Scientist: What surface does the binder cover on this DinB-like domain-containing protein from Paenibacillus?

Colleague: A stretch of helices and neighboring loops, with both hydrophobic and polar patches. All structures and outcomes here come from computation, not experiment.

Scientist: The target is MSNSFIFTWTARNRQNIQKYFENLPEEHRTTVPQGFNNNLHWQIGHIVTVTDGIVYGFAGKEPKLPKAYSEFFGPGTKPAEWNGEPPAWDEIIKVLNEQPEQLREVFADQLDTPVGKADNFAGAKVINDLLELNLSHESSHSGMINAMSRLLKQG

The starting binder, a 93-residue minibinder with two helices, is KKREKRRKKRRKIIEFAKIAQAVQEEFDKLLYKLWKKFFGDDDGDGDGDDDDDDDDDEDDSDDSRALRRLLLKLMEIHEELWDKFFEDELEDD

Does the R10H/S61Q/L71Y mutant bind less well than the start?

Colleague: Yes, less well by prediction. The binder's R10 lies against target L151, and its L71 against target S136 and H137, while S61 has no stable partner. The mutant cannot be placed reliably, so contacts don't explain the loss.

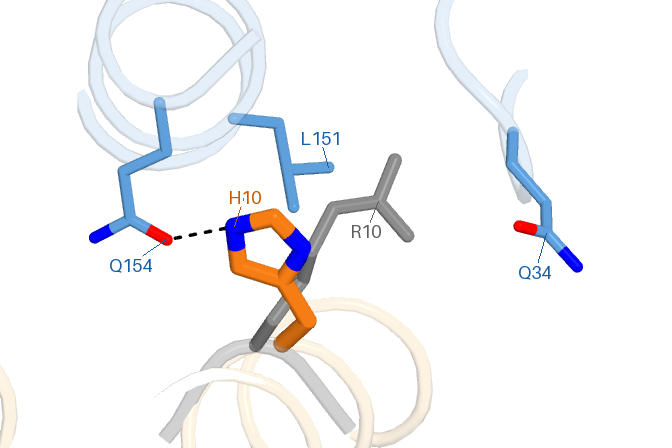
R10H near target Q34, L151 and Q154, with the old side chain gray, the new orange and target residues blue. Only one of the repeated predictions is pictured each time, with dashes for its possible hydrogen bonds; the discussion ignores those that don't recur across predictions.

Scientist: Is Q21W/L31G/L34D likely to make the binder stickier?

Colleague: No, likely less sticky, and its placement is uncertain. In the incumbent, our best design so far, Q21 hydrogen-bonds to the target's G35 and N37 backbone, L31 nestles against target V50, P75 and F121, and L34 grazes target F58 and F121. Removing a leucine and putting charge beside aromatic rings may both hurt.

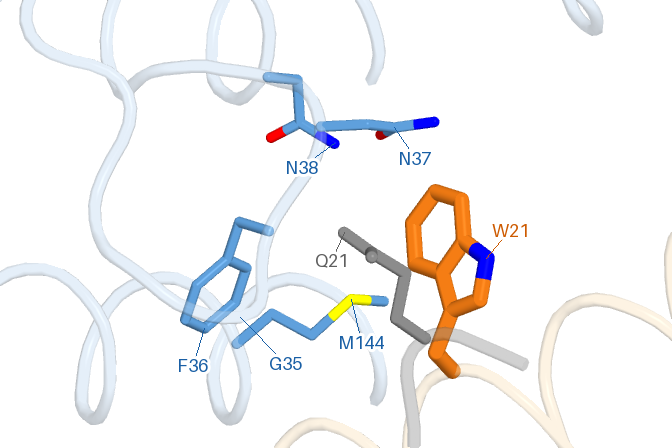
Q21W near target G35, F36 and N37.

Scientist: Would you call D60T/S61N/F86W beneficial, detrimental or neutral?

Colleague: Neutral, as modelled. Binder positions 60 and 61, on the second helix, hardly engage the target. W86 only brushes target R150, where F86 rests more fully.

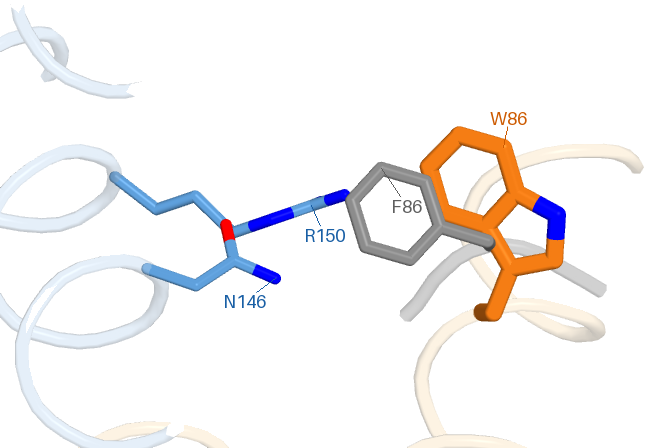
F86W near target N146 and R150.

Scientist: Does R6I/L81T/F85Y improve or worsen binding?

Colleague: Neither, in the prediction. These binder positions are peripheral: 6 still skims target Q154, while 81 and 85 lose faint contacts around target A147 and R150.

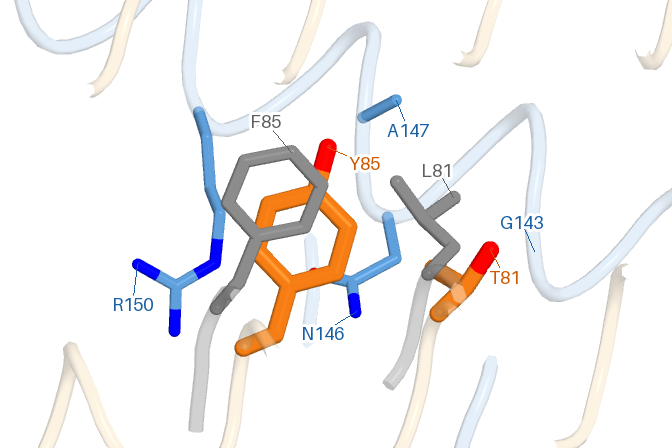
F85Y and L81T near target G143, A147 and R150.

Scientist: Does the A17G mutant bind less well?

Colleague: No, it is predicted to bind better and becomes the incumbent. A17, on the binder's first helix, leans on target F36, which glycine only grazes. Binder A20 now reaches target M144, and I13 target R150, though some hydrogen bonds are lost. Glycine usually destabilizes helices, but losing the methyl may let this one settle closer.

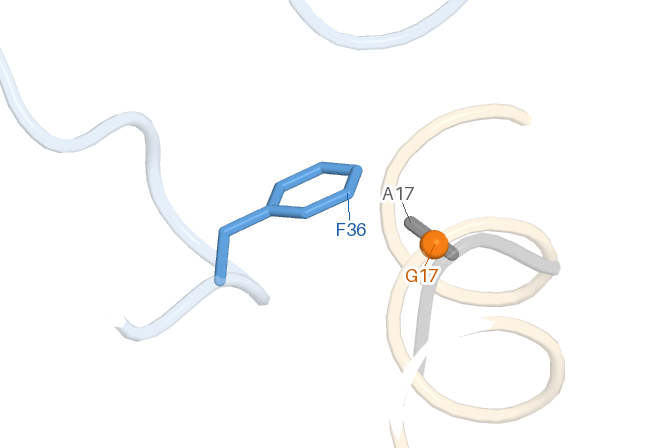
A17G beside target F36.

Scientist: Is L34R/F38L/F39Y likely to make it stickier?

Colleague: Yes, likely stickier, and all three substitutions carry forward. Binder R34 keeps leucine's contact with target F121, adds F58 and hydrogen-bonds to the N120 backbone, as suits a long chain with a polar tip. Binder L38 extends from target F58 to G53 and G57, and Y39, in the loop, shifts from target G57 and F58 to P63 and S70. Binder W35 also gains a hydrogen bond to target S70. The credit can't be divided.

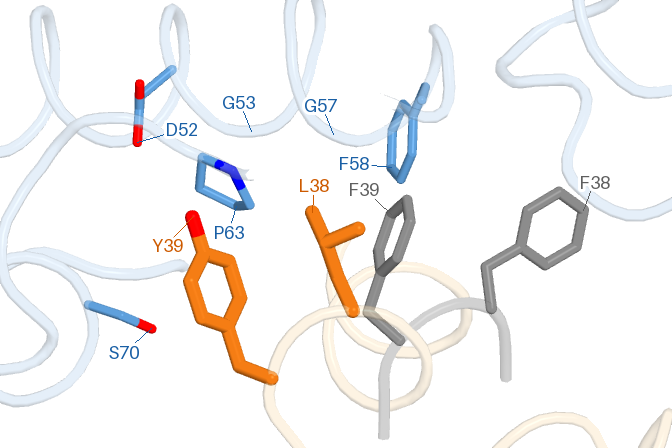
F39Y and F38L near target G53, G57, F58, P63 and S70, with the old binder laid onto the new pose.

Scientist: What label fits L31F/D47S/R68Q?

Colleague: Neutral, by computation. Binder F31 stays in the hydrophobic patch, trading target F58 for I54. Q68 preserves arginine's hydrogen bond to the target's A122 backbone, and binder loop position 47 stays uninvolved.

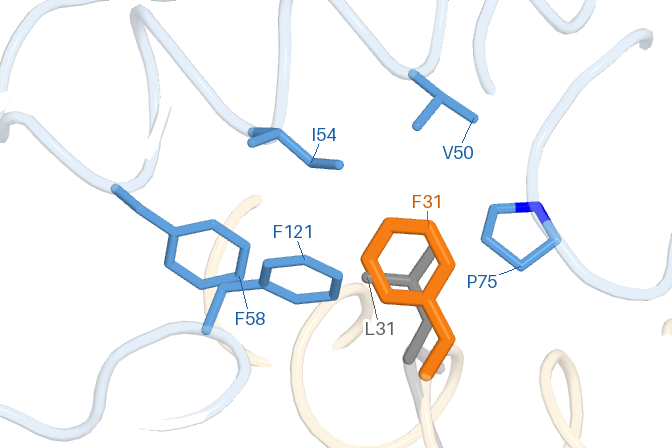
L31F among target V50, I54, F58, P75 and F121.

Scientist: Does Q21N improve or worsen binding?

Colleague: Neither; it looks neutral in the model. The shorter amide gives up hydrogen bonds to target N37 and N38 and rests on F36. A new bond from binder Y39 to target D52 may compensate.

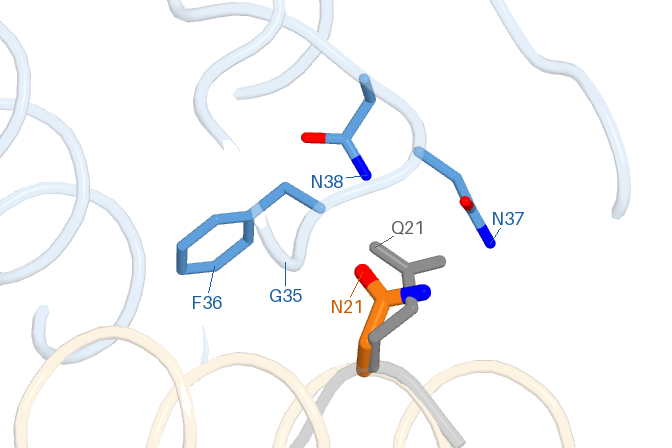
Q21N near target F36, N37 and N38.

Scientist: Does I14S/F27Y/R34L bind less well than the incumbent?

Colleague: Yes, less well in the prediction. Small, polar S14 loses target Q34 and nearly loses L151. Binder Y27 keeps target H137 but leaves F121, and L34 cannot make arginine's hydrogen bond to target N120. Any of these could contribute.

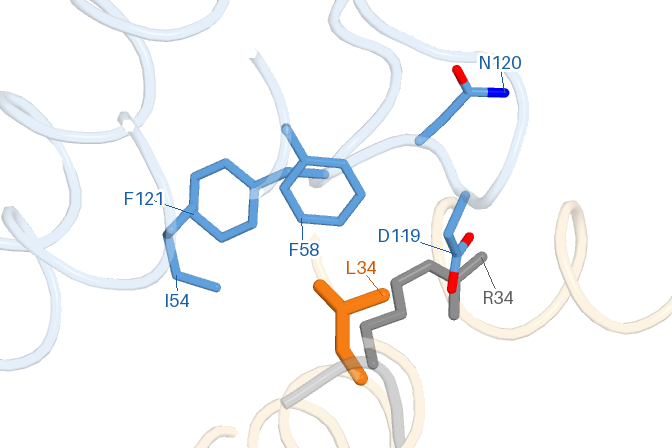
R34L near target F58, N120 and F121.

Scientist: Is A20F/W35Y/L38K likely to be stickier?

Colleague: No, likely far less sticky. Binder W35 spans target T49, V50, G53 and P75 and bonds to S70; tyrosine retains only G53. Binder K38 loses target G53 and G57, bringing charge beside F58. F20 adds target S140 and G143, but the lost hydrophobic cover plausibly matters more.

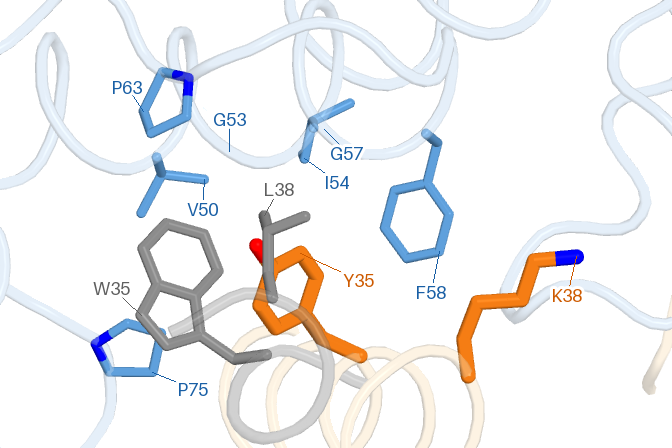
W35Y and L38K near target V50, G53, G57, F58 and P75.

Scientist: Is R10K/K18E/L31F beneficial, detrimental or neutral?

Colleague: Neutral, as predicted. Binder K10 still meets target L151, without arginine's hydrogen bonds there and to Q154. Position 18 touches target G35 with either charge, and F31 again exchanges target F58 for I54.

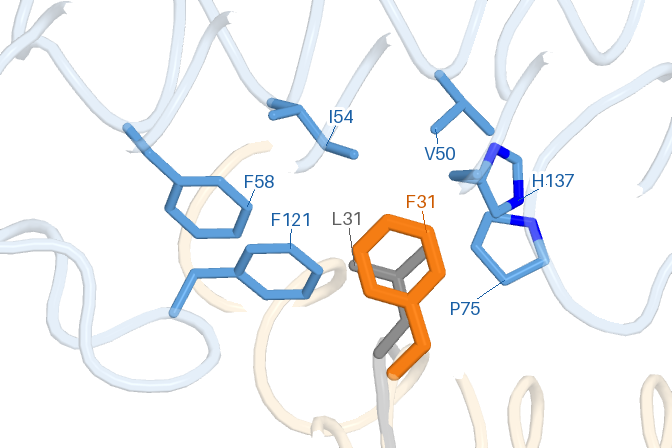
L31F near target I54, F58 and F121.

Scientist: Can you tell me whether Q24L/F27I/L31N improves or worsens binding?

Colleague: It greatly worsens predicted binding. Binder L24 adds target S140 to H141 and M144, but I27 loses target F121 and scarcely reaches H137. Polar N31 abandons target V50, F58 and P75, keeping only F121. The hydrophobic center of the interface seems hollowed out.

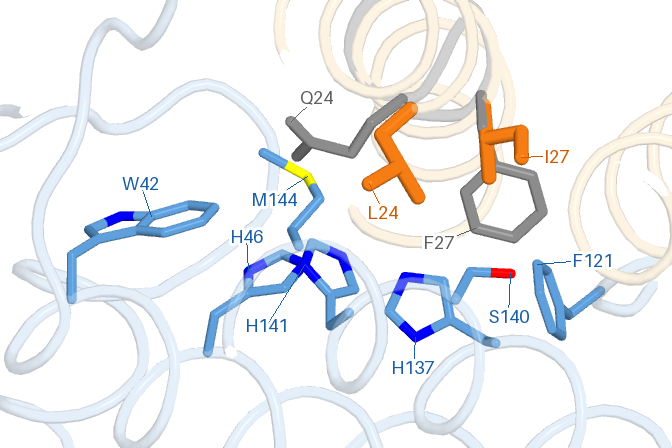
Q24L and F27I near target F121, H137, H141 and M144.

Scientist: Does Q21N/K37F/M75N bind less well?

Colleague: No, it is expected to bind better and takes over as incumbent. Binder N21 bonds to the target's G35 backbone instead of N37 and N38. On the second helix, N75 replaces methionine's contact with target S136 with a hydrogen bond to the S140 backbone. F37 has no lasting partner, while binder F16 gains target F36 and M144. Since Q21N alone looks neutral, the gain probably needs at least one of the others.

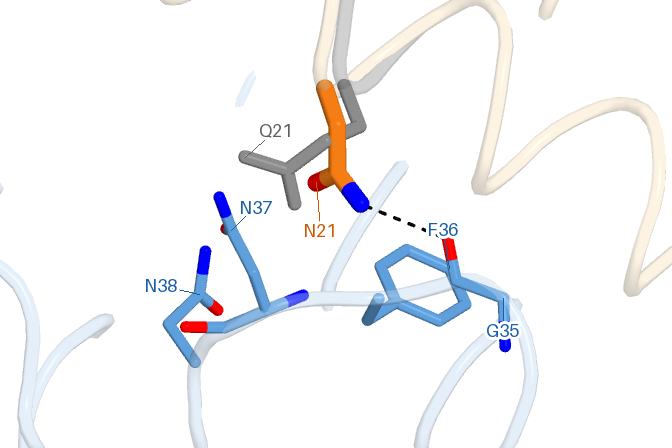
Q21N near target G35, F36 and N37.

Scientist: Is L31P/L71I/W82Y likely to make it stickier?

Colleague: No, likely much less sticky, with no dependable placement to inspect. Proline may kink the first helix where L31 fills the hydrophobic patch. The other substitutions alter binder L71, against target S136 and H137, and W82, against target N146 and R150, so blame is uncertain.

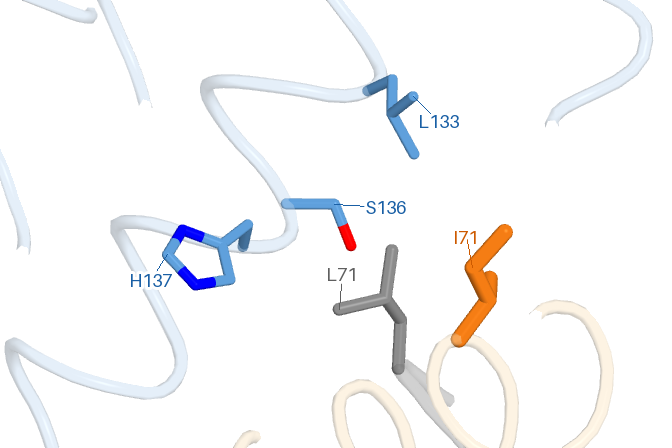
L71I near target L133, S136 and H137.

Scientist: Which label suits Y32N/S61T/L71E?

Colleague: Detrimental, as modelled. Binder E71 loses leucine's hold on target S136 and H137, perhaps because a carboxylate prefers water. N32 touches target P75 more than tyrosine does, and T61 stays uninvolved, so I suspect position 71.

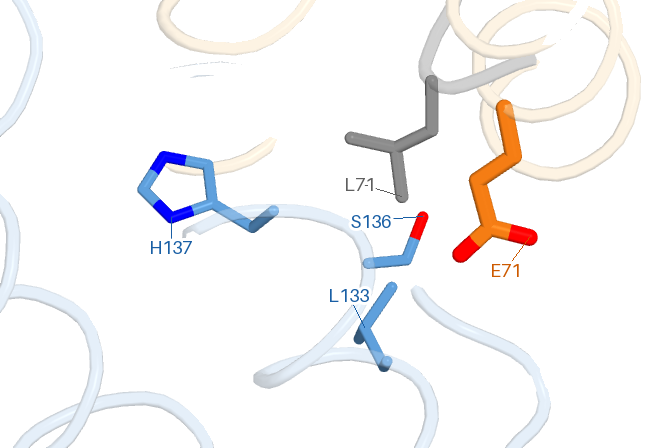
L71E near target L133, S136 and H137.

Scientist: Does F27W/L31F/F37I improve or worsen binding?

Colleague: It worsens it, by prediction. Binder W27 adds target F121 to H137, F31 swaps target F58 for I54, and I37 remains unengaged. Elsewhere, binder F16 loses target F36, and Y39 loses target K67. Two enlarged neighbors may crowd each other, though the contacts don't establish that.

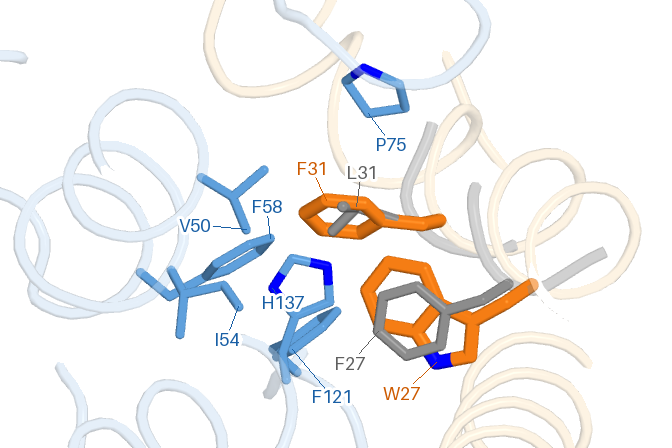
L31F and F27W near target I54, F58, F121 and H137.

Scientist: Does F27Y/Y39F/D41E bind less well?

Colleague: Yes, less well in the model. Binder Y27 still meets target H137, and E41, like aspartate, has no stable partner. Without its hydroxyl, binder F39 keeps target P63 but leaves polar K67 and S70 for G53. Binder L31 also loses target F58. Either aromatic change could be responsible.

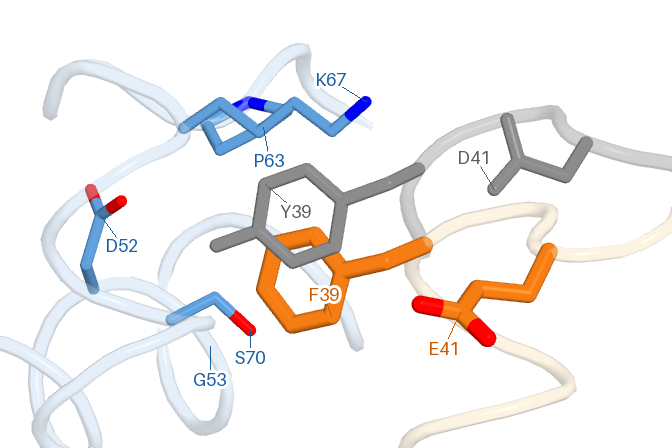
Y39F and D41E near target G53, P63, K67 and S70.

Scientist: Which design comes out best overall?

Colleague: The one carrying A17G, L34R/F38L/F39Y and Q21N/K37F/M75N. Its predicted binding is far better than the start's, with a confidently modelled interface.

Its sequence is KKREKRRKKRRKIIEFGKIANAVQEEFDKLLYKRWKFLYGDDDGDGDGDDDDDDDDDEDDSDDSRALRRLLLKLNEIHEELWDKFFEDELEDD

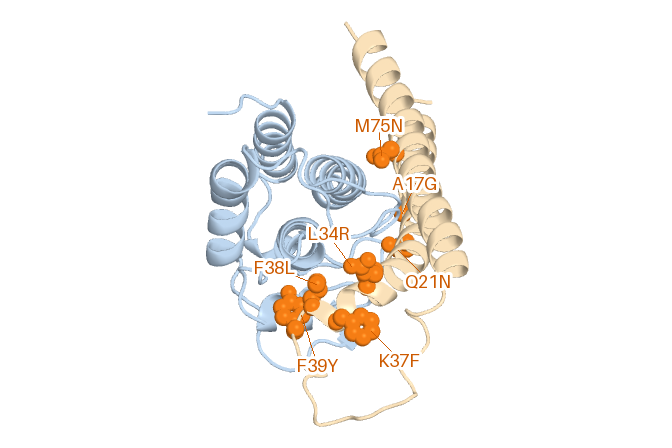
The final complex, target pale blue and binder pale orange, with side chains that differ from the start as orange spheres.

Scientist: So what does this target want from a binder?

Colleague: The predictions favor hydrophobic cover over target V50, G53, F58, P75 and F121, supplied by leucine or perhaps phenylalanine at binder position 31, tryptophan at 35 and leucine at 38. Binder F27 and L71 suit target H137, and glycine at 17 suits the approach to target F36. Around these, they favor side chains that reach the target's backbone: binder R34 to N120, N21 to G35 and N75 to S140, with binder Y39 beside target S70. Most of these preferences are inferred from grouped substitutions.

Mutants with glycine, proline or asparagine at 31, charge at 38 or 71, a smaller ring at 35, or a replacement for F27 all fare worse in the predictions, so those are the changes to avoid.